Designing a minibinder for a winged helix-turn-helix protein

The target is a winged helix-turn-helix domain-containing protein from Phascolarctobacterium.

Target sequence: MSYVAPQKFHVKVRVYNEEIAFGKGIAQILALVQRRGSLAAAYKEMGMSSSKAWKILHRAEADLGYPLLKGVSGGAHGGGTVLTPEGEELLAKFTAFDHAVQSFAQATFQKVFGQGQEKQPKNPQ

Starting binder: DDFDEEIEEEFEYWGENDMIEMFADMVLENLDLIFEDEEKRKELKELIEEGSKESFKEIVKILREEFGGLSIEEIMEKLAELYDEFYDDEDF

All structures and binding outcomes here are computed, not measured.

Round 1 swaps the binder's alanine 80 to phenylalanine, aspartate 84 to glutamate, glutamate 90 to aspartate and aspartate 91 to proline. Ala80 rests against target Trp54 and Lys55, Asp84 pairs with that lysine, and the others graze the target. How does binding respond?

Prediction: Binding is greatly reduced, with no reliable pose. Phenylalanine may crowd the interface, but no swap is isolated. The starting design remains the incumbent.

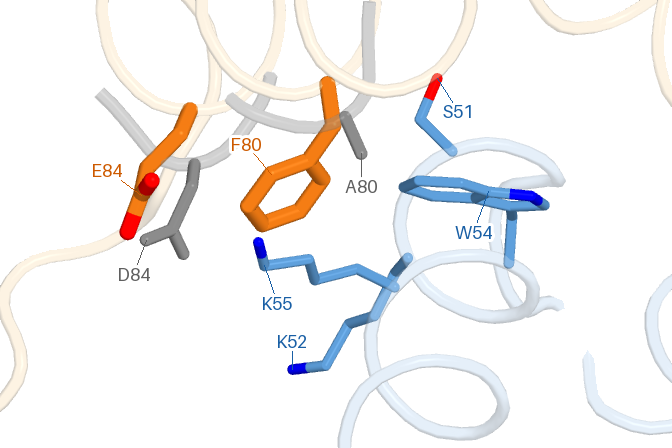
Alanine 80 to phenylalanine and aspartate 84 to glutamate near target Trp54 and Lys55, with old side chains gray, new ones orange and target residues blue. Dashes in these pictures mark polar contacts in a single prediction; some don't hold up in repeat predictions, and the text doesn't count them.

Round 2 swaps tyrosine 13 to lysine and phenylalanine 86 to asparagine. Binder Tyr13 hydrogen-bonds to target Glu61 and, backbone to backbone, Gly71; Phe86 has no lasting contact. What follows?

Prediction: Binding is improved, and both swaps stay. Lys13 keeps only the backbone bond, while binder Glu12 also bonds to Gly71 and binder Trp14 reaches target Trp54. This stretch may sit more snugly.

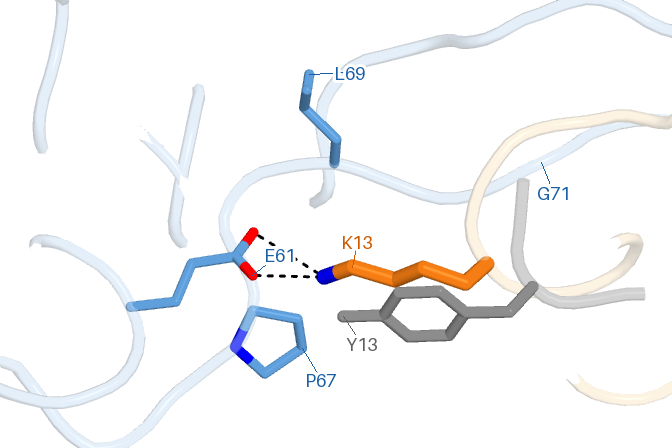
Tyrosine 13 to lysine near target Glu61 and Gly71.

Round 3 swaps phenylalanine 11 to leucine and aspartate 18 to phenylalanine. Binder Phe11 brushes target Gly71, while Asp18 hydrogen-bonds to target Ser38, Thr81 and the Leu39 and Ala40 backbone. Better or worse?

Prediction: The design binds far worse. Leu11 has no stable contact, and Phe18 merely leans on Leu39. A ring cannot accept those hydrogen bonds, which probably matters most.

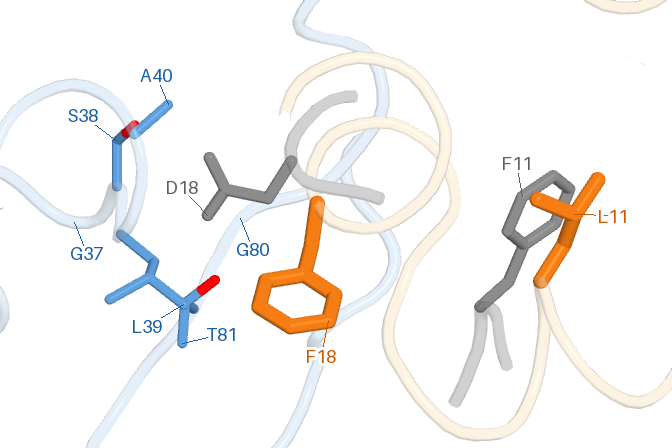
Aspartate 18 to phenylalanine and phenylalanine 11 to leucine, with target Ser38, Leu39 and Thr81.

Round 4 swaps aspartate 18, with its hydrogen-bond network, to asparagine, and glutamate 21 to aspartate. Binder Glu21 touches target Ala40 and forms a salt bridge with Lys44. What happens?

Prediction: Binding is reduced. Asn18 hydrogen-bonds only to the Leu39 backbone, and Asp21 seems too short to reach Lys44. Either loss could be responsible.

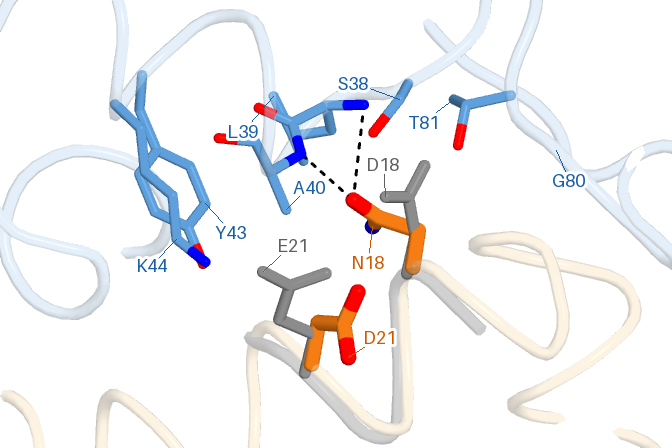
Aspartate 18 to asparagine and glutamate 21 to aspartate near target Ser38 and Lys44.

Round 5 swaps phenylalanine 11 to glutamine, methionine 26 to threonine, glutamate 29 to histidine and methionine 76 to isoleucine. Both methionines contact target Trp54, Glu29 hydrogen-bonds to target Ser50 and Ser51, and Phe11 skims Gly71. What results?

Prediction: Binding drops sharply, and no dependable complex emerges. Shorter, branched side chains may cover Trp54 poorly.

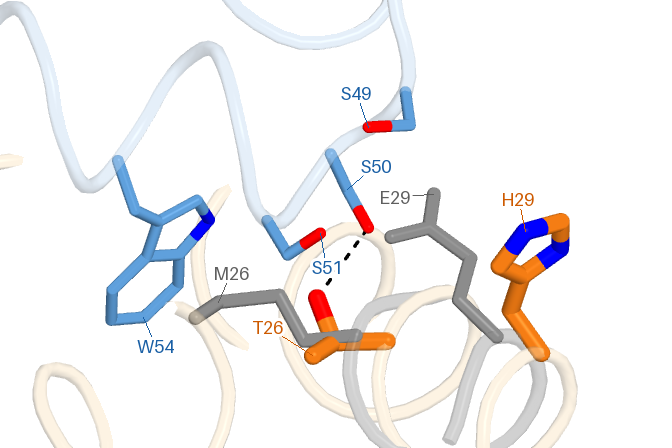
Methionine 26 to threonine and glutamate 29 to histidine near target Ser50, Ser51 and Trp54.

Round 6 swaps glutamate 12 to aspartate and tryptophan 14 to tyrosine. Binder Glu12 bonds to the target's Gly71 backbone; Trp14 lies against target Leu39 and Trp54, its backbone bonding to Thr81. How does this compare?

Prediction: The design binds better and becomes the incumbent. Asp12 keeps its bond. Tyr14 loses the Thr81 bond but adds target Leu69 to its contacts, suggesting that the smaller ring suits this hydrophobic patch.

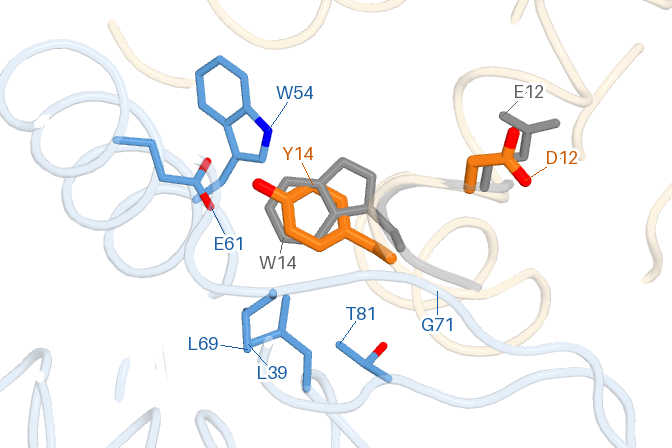
Tryptophan 14 to tyrosine and glutamate 12 to aspartate near target Leu39, Trp54, Leu69 and Gly71.

Round 7 swaps aspartate 18 to glutamate and aspartate 84 to asparagine. These binder residues engage the target's Ser38 site and Lys55, respectively. Does binding shift?

Prediction: It is essentially unchanged, so the incumbent stays. Glu18 bonds to Ser38, Leu39 and Ala40 but not Thr81, and Asn84 lets go of Lys55. Either acid apparently serves at 18, and the salt bridge from 84 looks dispensable.

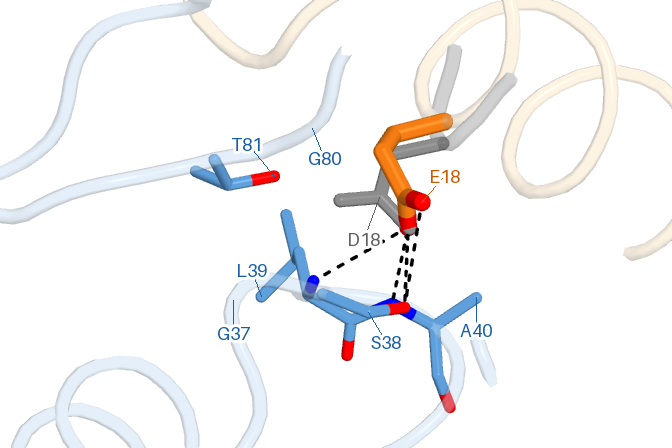
Aspartate 18 to glutamate near target Ser38, Leu39 and Ala40.

Round 8 swaps lysine 13 to leucine, asparagine 17 to threonine, methionine 22 to histidine and glutamate 29 to glutamine. In order, the originals touch target Gly71; His77 and Gly78; Leu39, Tyr43 and Trp54; and Ser49 through Ser51. What is the effect?

Prediction: Binding is much reduced, without a credible pose. Polar histidine may be unwelcome among the hydrophobic neighbors of position 22.

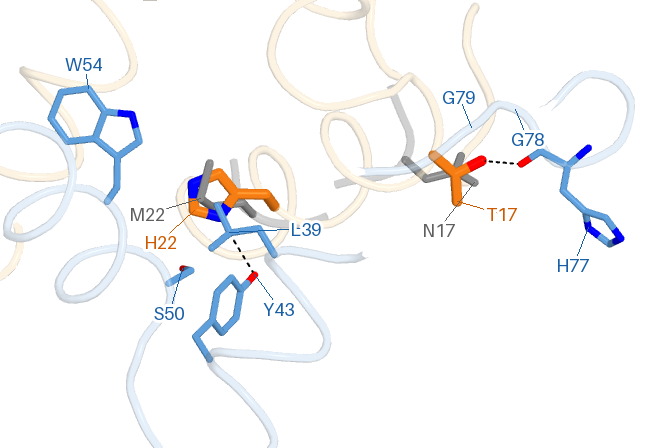
Methionine 22 to histidine and asparagine 17 to threonine near target Tyr43, Trp54 and His77.

Round 9 swaps lysine 13 to threonine and aspartate 18 to glutamine. Binder Lys13 bonds to target Gly71, and Asp18 occupies the Ser38 site. Where does binding go?

Prediction: It is reduced. Thr13 keeps its backbone bond, though binder Asp12 loses its own. Gln18 makes the same contacts as glutamate did, hinting that charge matters, although threonine may contribute.

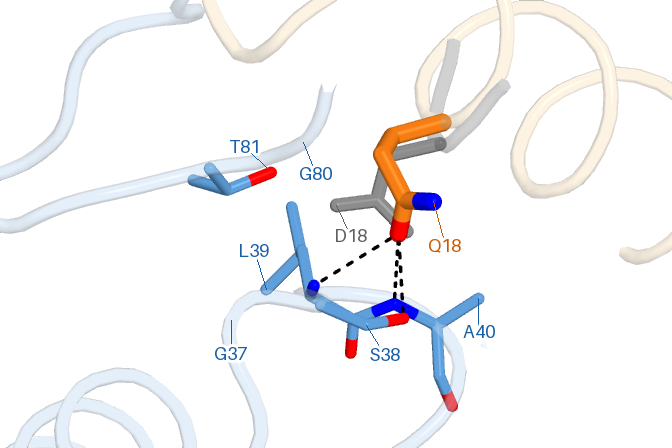
Aspartate 18 to glutamine near target Ser38, Leu39 and Ala40.

Round 10 swaps lysine 13, bonded to target Gly71, to arginine, and glycine 15 to alanine. Binder Gly15 sits in a loop, lightly touching target Gly80, Thr81 and their neighbors. How does it fare?

Prediction: The design binds worse. Arg13 holds Gly71 and Ala15 engages Gly80 and Thr81, but binder Tyr14 leaves target Trp54. The contacts offer no clear explanation.

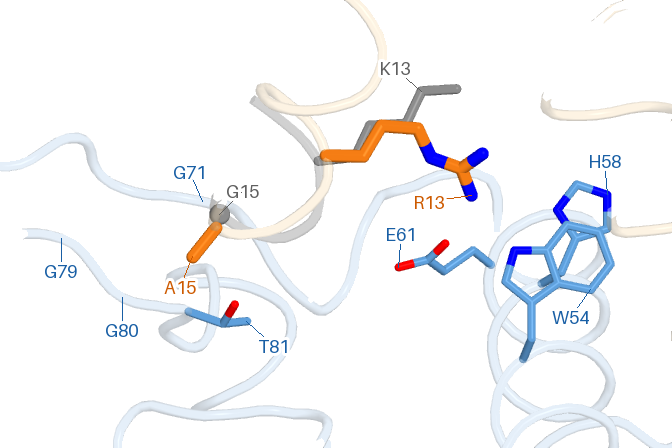
Glycine 15 to alanine and lysine 13 to arginine near target Gly71, Gly80 and Thr81.

Round 11 swaps glutamate 5 to lysine, asparagine 17 to lysine, methionine 22 to leucine and glutamate 81 to aspartate. Binder Asn17 bonds to the target's His77 backbone, Met22 meets target Leu39, Tyr43 and Trp54, and neither glutamate has a persistent partner. What happens?

Prediction: Binding is improved, and all four swaps carry forward. Leu22 nestles against Tyr43, Ser50 and Trp54, while Asp81 pairs with target Lys55. Either could help. Lys17 only brushes His77, and Lys5 stays unengaged.

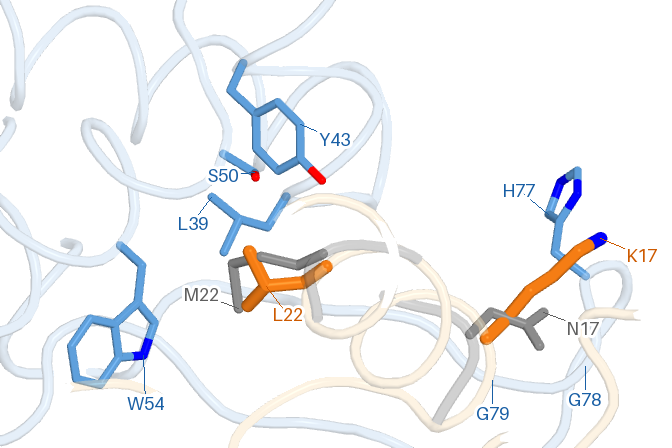
Methionine 22 to leucine and asparagine 17 to lysine near target Tyr43, Trp54 and His77.

Round 12 swaps lysine 13 to arginine and leucine 22 to alanine. The former bonds to target Gly71; the latter sits between target Tyr43 and Trp54. Better or worse?

Prediction: Binding is reduced. Ala22 touches Tyr43 and Ser50 but misses Trp54, probably leaving a gap. Arg13 keeps its backbone bond, yet could share the blame.

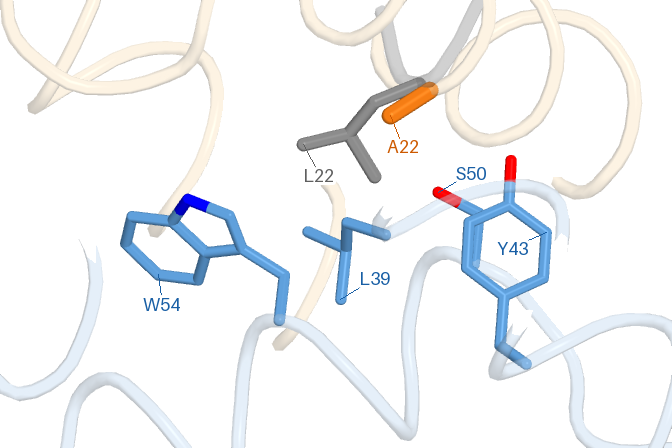
Leucine 22 to alanine near target Tyr43 and Trp54.

Round 13 swaps tyrosine 14 to methionine, aspartate 18 to valine, glutamate 21 to tryptophan and glutamate 29 to arginine. Binder Tyr14 covers the target's Leu39 patch, and the acids engage target Ser38, Lys44 and Ser50, respectively. What follows?

Prediction: The design binds far worse and finds no trustworthy pose. Removing several polar anchors together is a plausible cause.

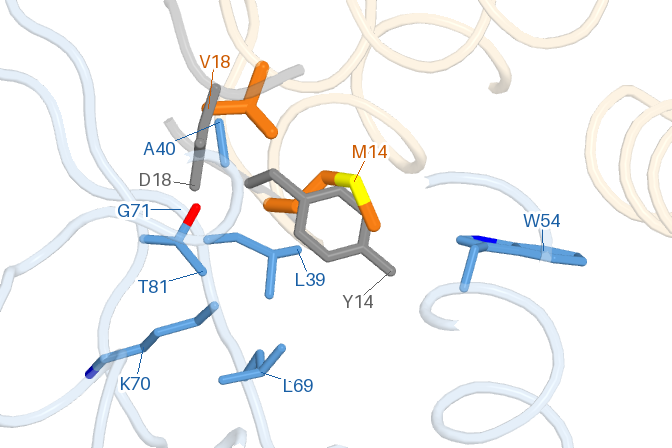
Tyrosine 14 to methionine and aspartate 18 to valine near target Leu39, Trp54 and Thr81.

Round 14 swaps glycine 15 to serine, glutamate 29 to leucine, asparagine 86 to aspartate and aspartate 89 to glycine. Binder Gly15 bonds to target Gly80 and Thr81, Glu29 to target Ser50 and Ser51, and the others contribute little contact. Does binding move?

Prediction: It is about the same, and the incumbent stands. Leu29 forfeits the serine bonds, while Ser15 adds a side-chain bond to Thr81 and Gly89 bonds to target Arg14. Gains may offset losses.

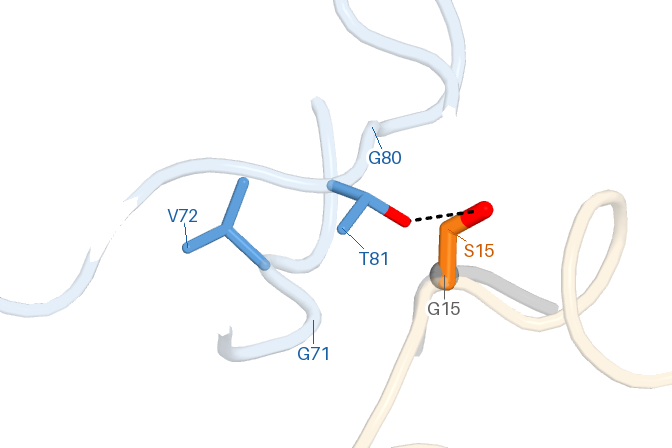
Glycine 15 to serine near target Gly80 and Thr81.

Round 15 swaps leucine 22 to arginine and aspartate 91 to leucine. Binder Leu22 contacts target Tyr43, Ser50 and Trp54, and Asp91 pairs with target Lys52. What results?

Prediction: Binding is greatly reduced. Arg22 trades Trp54 for Leu39 and Ala40, binder Tyr14 loses Leu39 and Trp54, and Leu91 moves to target Arg59. A charge in the hydrophobic patch is likely disruptive, and the lost salt bridge may add to the cost.

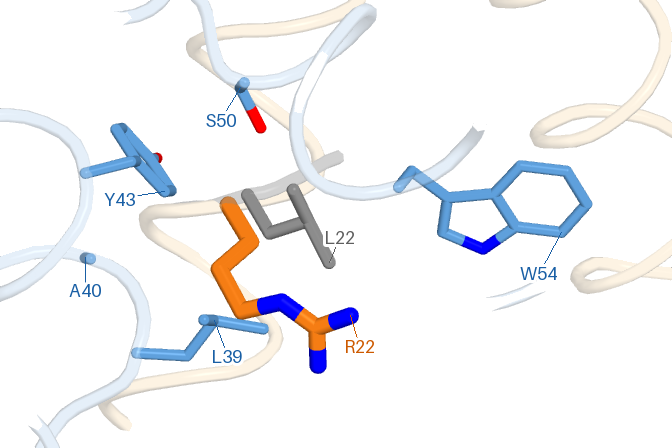
Leucine 22 to arginine near target Leu39, Tyr43 and Trp54.

Round 16 swaps alanine 80 to leucine and tyrosine 87 to tryptophan. Binder Ala80 rests on target Trp54 and Lys55, and Tyr87 on target Lys52. How does this compare?

Prediction: The design binds worse. Leu80 additionally touches target Ser51 and Trp87 shifts to Lys55, while binder Asp81 loses its salt bridge. Extra bulk may displace this helix.

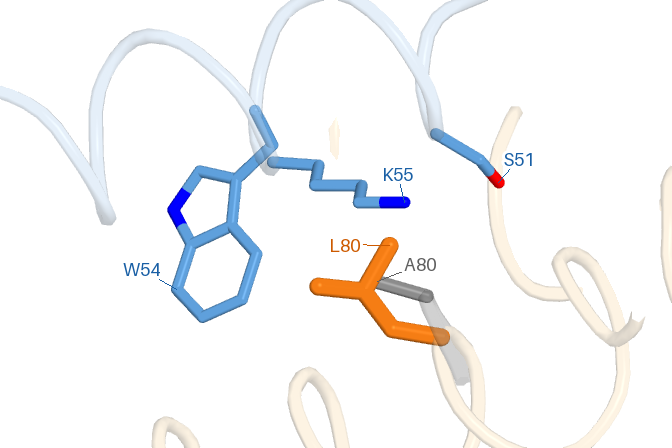
Alanine 80 to leucine near target Ser51, Trp54 and Lys55.

Round 17 swaps glutamate 21 to tyrosine and aspartate 88 to glutamate. Binder Glu21 pairs with target Lys44; Asp88 has no regular partner. What is the effect?

Prediction: Binding is reduced. Tyr21 touches target Ala40 but cannot form the salt bridge, the likeliest reason. Glu88 remains unengaged.

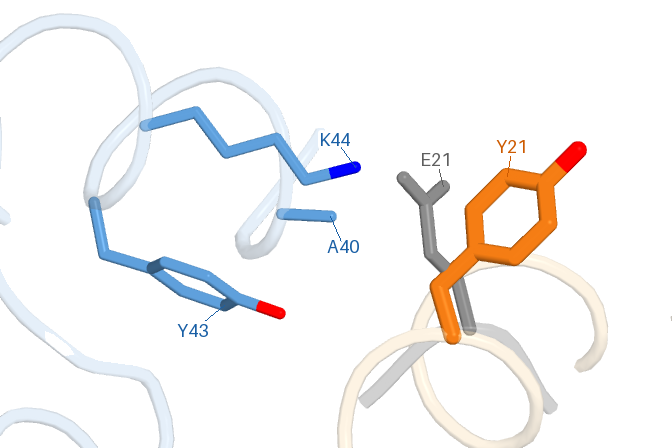
Glutamate 21 to tyrosine near target Ala40 and Lys44.

The best design combines rounds 2, 6 and 11 and is predicted to bind far better than the start.

Final binder: DDFDKEIEEEFDKYGEKDMIELFADMVLENLDLIFEDEEKRKELKELIEEGSKESFKEIVKILREEFGGLSIEEIMEKLADLYDENYDDEDF

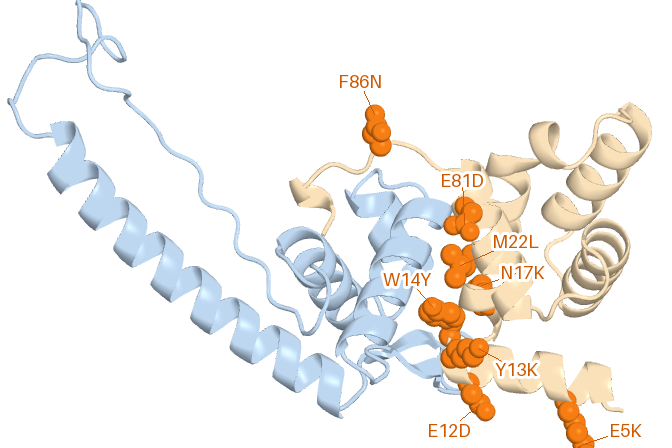
The final complex, with the target pale blue, the binder pale orange and changed side chains as orange spheres.

Although no swap was tested alone, the predictions favor hydrophobic cover for target Trp54 and its neighbors, from binder Tyr14, Leu22, Met26 and Met76, with small Ala80 alongside. They favor an acid at binder position 18 for the target's Ser38 site, and glutamate at 21 to reach target Lys44, which binder Asp25 also engages. Binder positions 12 and 13 hold target Gly71 through their backbones, while Asp81 and Asp91 complement target Lys55 and Lys52. The hydrogen bonds from binder Glu29 appear replaceable. The predictions discourage neutral residues at 18, shorter or aromatic ones at 21, tiny or polar ones at 22, and bulk at 80.